# Sequence changes in a minibinder against a GYD domain-containing protein

The target was a GYD domain-containing protein from Halobacteria.

Target sequence: MPTYVVLFEKTDEGRTINPEEAQERRQRGVEMVEEVGGEVTALYYGSGRYDIVGIADLPDGEALGKVQTAYESLGLTAIEAWEVFEPAEWNEILEEAPM

Starting binder sequence: QRELSEKDKARLSSVISQLVERIKNGEYKDEEAQEAVMLMANAIRAANNGDAERFTEYYQKIMDVLSS

In silico complex, binder last:
């Protein structure tokens, strides 16, 4: 099952909600991942531009797109996701692109 | 003049994958994991924004973490 690094960034509107509501929204996000057959394996709380960074397993990009679309439609957070690959797969790419 | 390419994004994905695996395996203290995650977040944002200078900075910092 593919792994994703998921970045949550509050919009200007999302920065106006209180901390308790923000926590409930984050928990709802975990539930949405589970509803599409995924699992959130870790959540990390950051500073600066990103409020939360998550590591999640999702069945495929379609499942990811459903979760991302549902969250972004509320206008309160922007979600960026980055698919994570096995290191051996990427070592071949690095050796083919000298720096 | 170098611009960010799909190969640059592939390189970032590789080092992020290694860092994520170490974090999931519990190889870092909580504070170290938090810092590593924020490096990943900054690098991903730089790549998405096409900010080659910041991308290089954060990519190198991730490489330093992986080599320690």

Every structure and binding outcome described here was predicted by computation, and none was measured.

Round 1. The binder changes S13N and M38F were together predicted to stabilize the complex. In helix 1, N13 kept the serine's hydrogen bond to target W82 and traded packing on W90 for packing and a backbone hydrogen bond with target F85. In helix 2, F38 retained the methionine's contacts with target G46 and V53 and added Y44, Y45 and Y50. Both the longer amide and a ring suited to this tyrosine-rich patch may have helped. The variant became the parent, the best design so far and the basis for further changes.

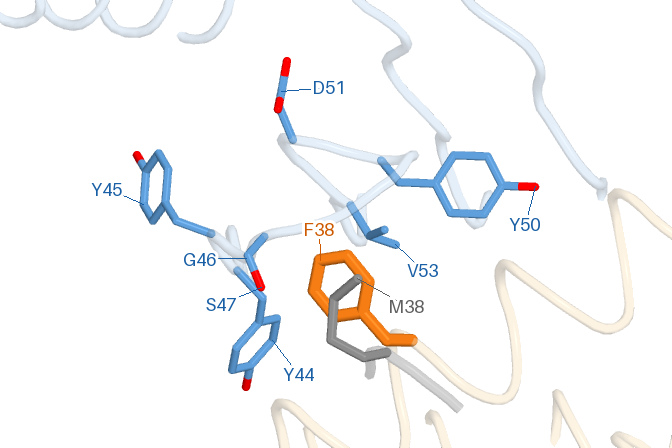
M38F beside target Y44, Y45, G46, Y50 and V53, with the old side chain gray, the new one orange and target residues blue. Here and below, any dashes link polar atoms that lie close in one sampled model; the text follows the consensus of the predictions, so the two can differ.

Round 2. Introducing V15E and K24R into helix 1 was expected to reduce affinity. Binder position 15 made no lasting target contact with either side chain, and R24 reproduced the lysine's hydrogen bond to target T3 and salt bridge with D57. Elsewhere, binder A47 gained target W82, but binder I23 lost target I55, and binder F38 lost target Y44 and Y45. This loss of packing may explain the decline. The parent was retained.

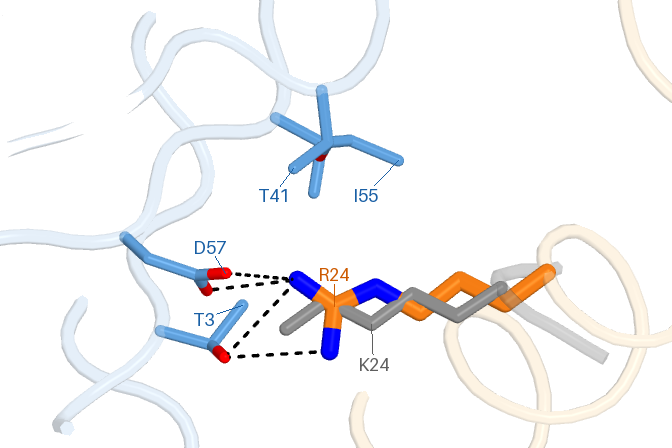
K24R with target T3, T41, I55 and D57.

Round 3. R11I and R45E left predicted affinity about the same. In helix 1, I11 grazed target L94, whereas the arginine had no steady partner. In helix 2, R45 had formed salt bridges with target E9 and E80 while lying near the like-charged target R49. The glutamate paired with R49 instead and still packed on target Y50, so the electrostatic gains and losses may have cancelled. Binder K7 and S14 picked up target P98 and W90, respectively, but neither change was kept.

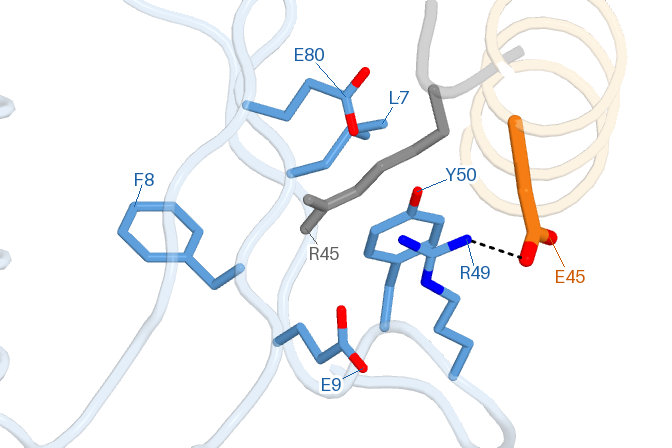
R45E among target E9, R49, Y50 and E80.

Round 4. Y59F and L66Y, both in helix 3, were predicted neither to stabilize nor to destabilize the complex appreciably. Neither position engaged the target consistently before or after, which probably explains why losing a hydroxyl and adding a ring mattered little. The parent stood.

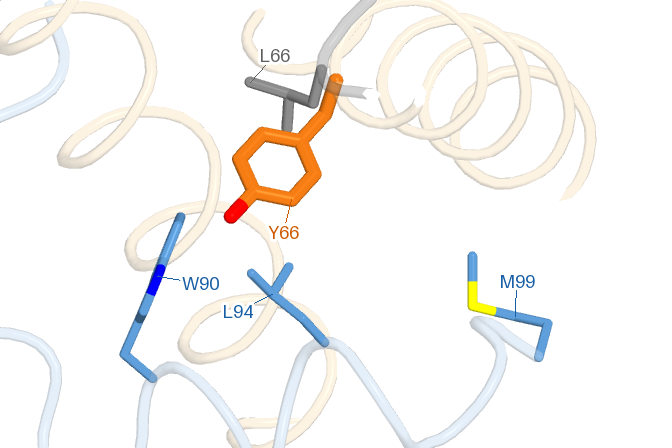
L66Y shown with target W90, L94 and M99.

Round 5. The helix 2 pair Q34G and F38Y was predicted to destabilize the complex. In the parent, Q34 hydrogen-bonded to the backbone of target Y45, and binder F38 covered the adjoining patch. The variant could not be placed reliably on the target, so its contacts were unknown. Glycine removes the bonding side chain and can loosen a helix, while the tyrosine hydroxyl may have lacked room. Either could have been responsible, and both were dropped.

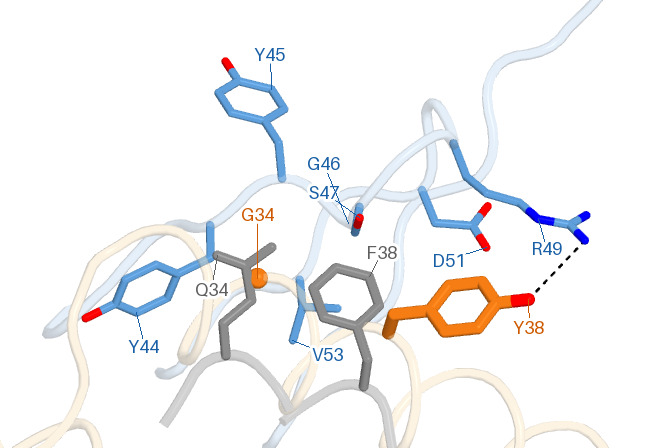
F38Y and Q34G near target Y44, Y45, G46, D51 and V53.

Round 6. With A10S and I44T, affinity was expected to be greatly reduced. Binder A10 in helix 1 had rested on target W90, and binder I44 in helix 2 on target V5, L7 and W82. No dependable binding arrangement emerged for the variant, which was discarded. Both changes brought hydroxyl groups to nonpolar contact sites, a plausible cost, although their separate effects were unresolved.

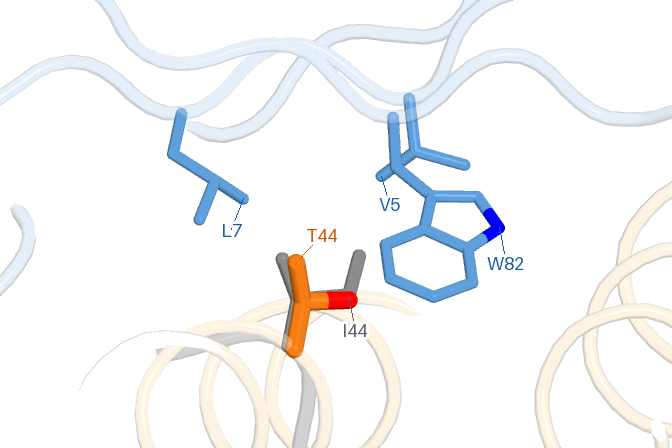
I44T, laid onto the parent's pose, with target V5, L7 and W82.

Round 7. I16M and V20I in helix 1 were expected to enhance affinity. M16 kept target W82 and reached V84, while binder I20 kept target I55 and added T3 and V84. Longer or bulkier nonpolar side chains apparently covered this part of the target's sheet more fully. Binder Q34 and A47 also gained packing on target Y44 and W82, respectively, although binder N13 lost its hydrogen bond to W82 and binder I23 left target I55. Both changes were carried forward.

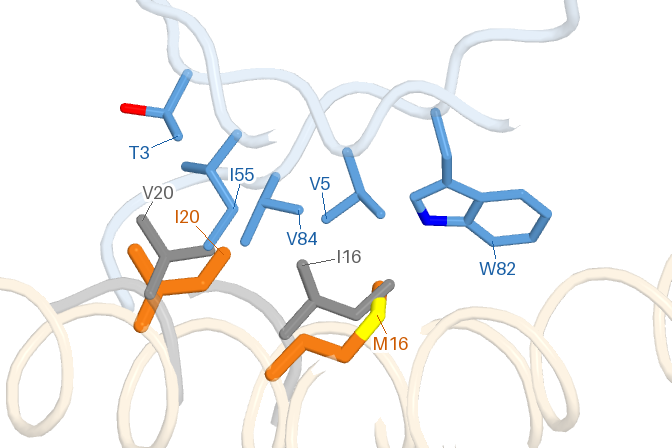
V20I and I16M against target T3, V5, I55, W82 and V84.

Round 8. K9L and S17Y, also in helix 1, were predicted to stabilize the complex further. K9 had only brushed target W82 and W90, whereas the leucine packed on W90. Binder S17 had made glancing contact with target V84, F85, E86 and P87, and the tyrosine lay against that whole stretch, presumably filling space that serine could not. Although binder L12 and A47 lost their packing on target W82, this variant became the parent.

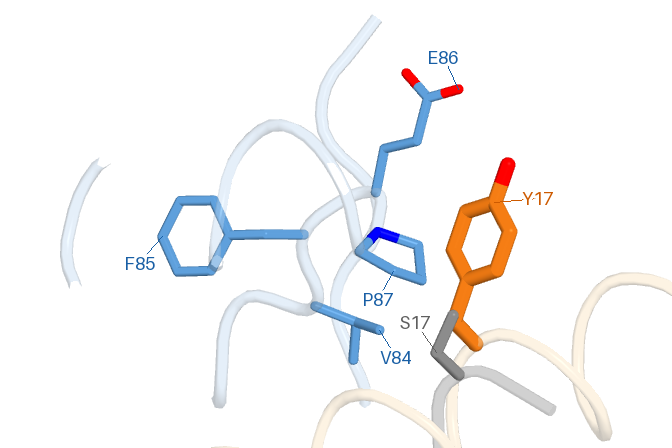
S17Y alongside target V84, F85, E86 and P87.

Round 9. Expected affinity was essentially unchanged by A10T and N49D. In helix 1, T10 kept the alanine's packing on target W90 and added a hydrogen bond to it, while binder position 49 in helix 2 remained without a steady partner. The new bond may merely have repaid the cost of taking a hydroxyl out of water. This tolerance hinted that I44T was the more damaging change in round 6. The parent was kept.

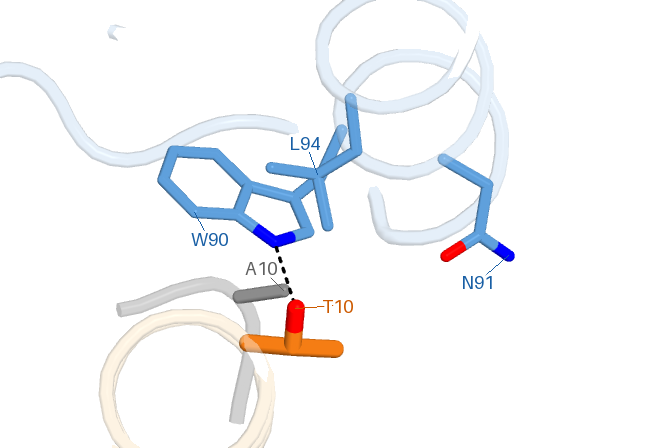
A10T next to target W90, N91 and L94.

Round 10. A33S and V37A in helix 2 had little effect on the predicted stability of the complex. S33 lay on target Y44 as the alanine had, and binder A37 kept target Y44 and V53 but no longer reached I55. New packing of binder M40 on target V5, and of binder N48 on target W82, may have compensated. The pair was not adopted.

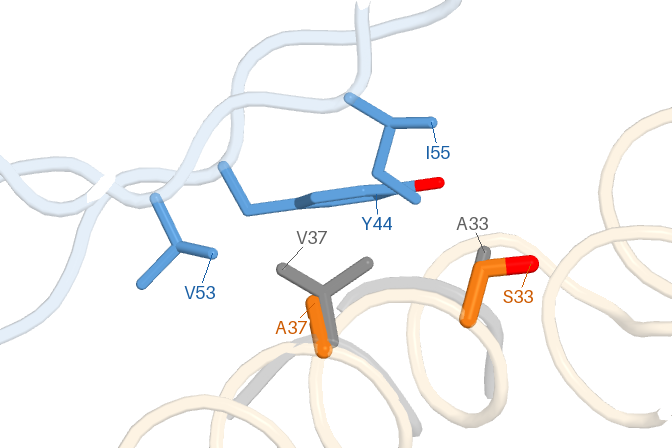
V37A and A33S with target Y44, V53 and I55.

Round 11. M16F in helix 1 and I44W in helix 2 were expected to reduce affinity. F16 touched target W82 and V84, just as the methionine had. Binder W44 packed on target E80 and W82 but gave up V5 and L7, suggesting that the indole was too large for the isoleucine's niche. Binder N48 also lost its hydrogen bond to target E80, and binder A41 shifted from target V53 to L7. The changes were rejected.

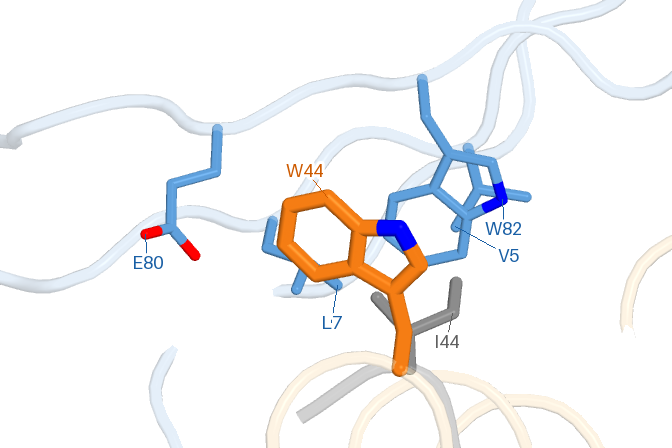
I44W beside target V5, L7, E80 and W82.

Round 12. N13Q combined with A41F was predicted to destabilize the complex severely. In the parent, N13 bonded to the backbone of target F85 and packed on F85 and W90, while binder A41 in helix 2 sat on target V53. The variant's position was too uncertain to assign contacts. A longer amide could have missed the backbone, or a phenyl ring could have wedged the surfaces apart. The parent remained.

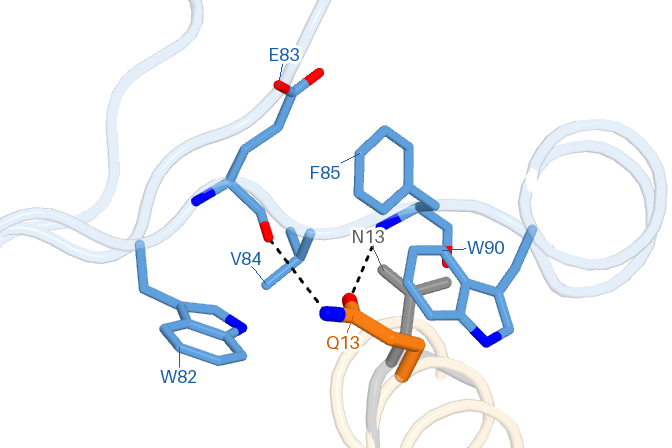
N13Q with target W82, E83, V84, F85 and W90.

Round 13. A10M and A41W were expected to reduce affinity sharply. M10 lost the alanine's packing on target W90 and only skimmed N91. Binder W41 reached target L7 and Y50 as well as V53, but binder F38 lost its own contact with V53. Taken with round 12, this suggested little room for a ring at binder position 41, although neither aromatic change was tested alone. The variant was set aside.

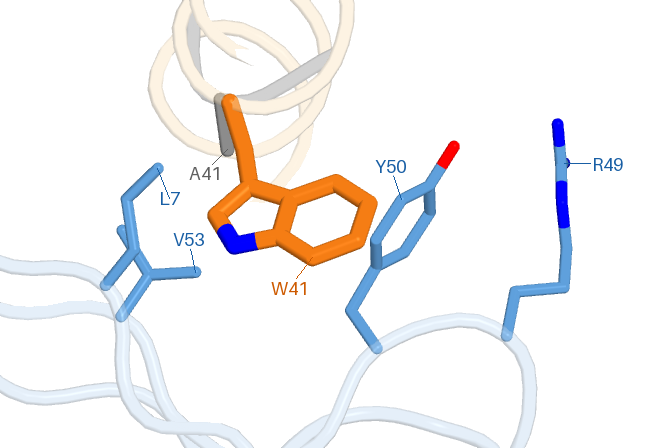
A41W among target L7, R49, Y50 and V53.

Round 14. After E6R and L9I in helix 1, the complex was predicted to be about as stable as before. Binder position 6 stayed in faint contact with target L94, the arginine also grazing P98. Binder I9 packed on target W90 like the leucine, as might be expected of a similar nonpolar side chain. Neither change was retained.

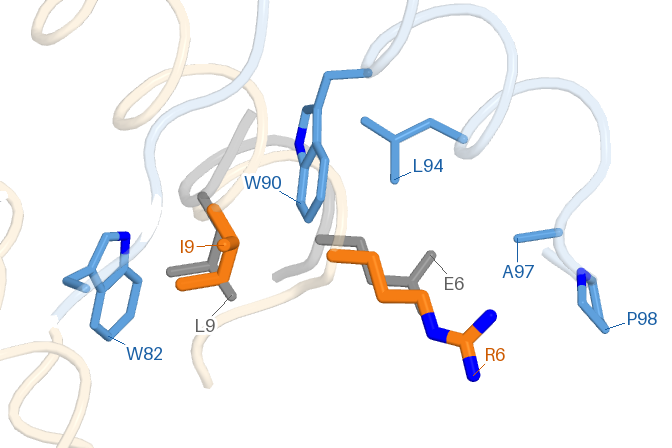
L9I and E6R near target W82, W90, L94 and P98.

Round 15. V37A, now paired with R45A in helix 2, was expected to enhance affinity. A37 again kept target Y44 and V53 and released I55, and binder A45 still packed on target Y50. Binder I23 gained target I55, and binder M40 gained target V5. The smaller side chains may have let the helices settle, and removing the arginine may have eased repulsion from target R49. Because V37A with A33S had been neutral in the same parent, the gain probably involved R45A, alone or in combination. Both changes entered the parent.

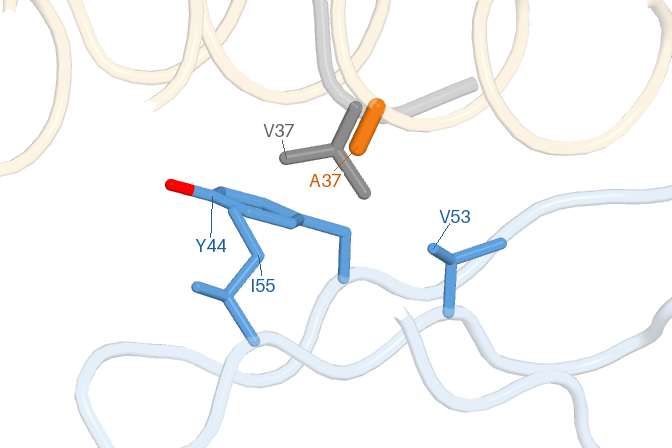
V37A facing target Y44, V53 and I55.

Round 16. E6L and A33S made no clear difference to expected affinity. In this parent, E6 in helix 1 packed on target L94, whereas the leucine only brushed W90. In helix 2, binder S33 preserved the contact with target Y44. Both positions appeared tolerant, and the parent was kept.

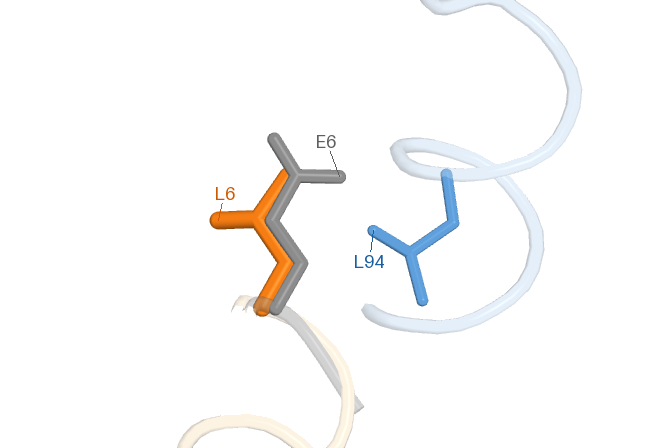
E6L shown with target L94.

The best design overall was that of round 15, which carried K9L, S13N, I16M, S17Y, V20I, V37A, M38F and R45A. Together these changes were predicted to stabilize the complex greatly relative to the start, and the interface was modelled with confidence.

Final binder sequence: QRELSEKDLARLNSVMYQLIERIKNGEYKDEEAQEAAFLMANAIAAANNGDAERFTEYYQKIMDVLSS

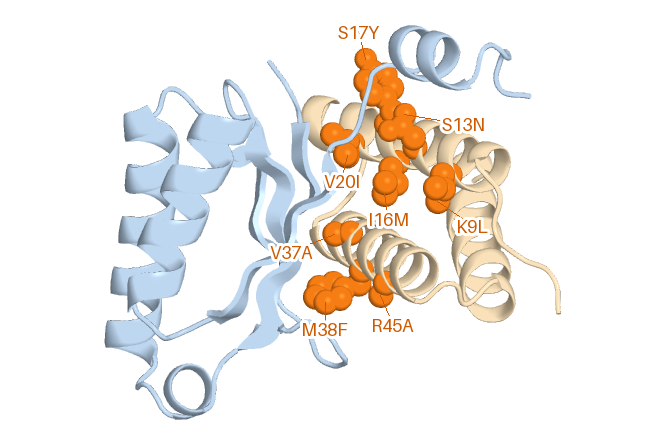
The whole final complex, with the target pale blue, the binder pale orange and side chains that differ from the start as orange spheres.

The predictions favored a binder that laid helices 1 and 2 across the target's largely nonpolar sheet and neighboring W90. On helix 1, they favored roomy nonpolar side chains, M16 and I20, over target I55, W82 and V84, and an aromatic Y17 along target V84 to P87, accompanied by leucine or isoleucine at binder position 9. On helix 2, they favored F38 at target Y44 to G46, a medium-sized nonpolar I44 on target V5, L7 and W82, and alanines at binder positions 37, 41 and 45. Polar anchors came from binder N13 and Q34, bonded to the target backbone, and from binder K7 and K24, paired with target E96 and D57, respectively.

With the caveat that all changes were made in pairs, the predictions disfavored rings at binder position 41, a polar or very large residue at 44, methionine at 10, and glycine at 34 combined with tyrosine at 38. The changes tried in helix 3, which lacked steady target contact, offered no predicted benefit.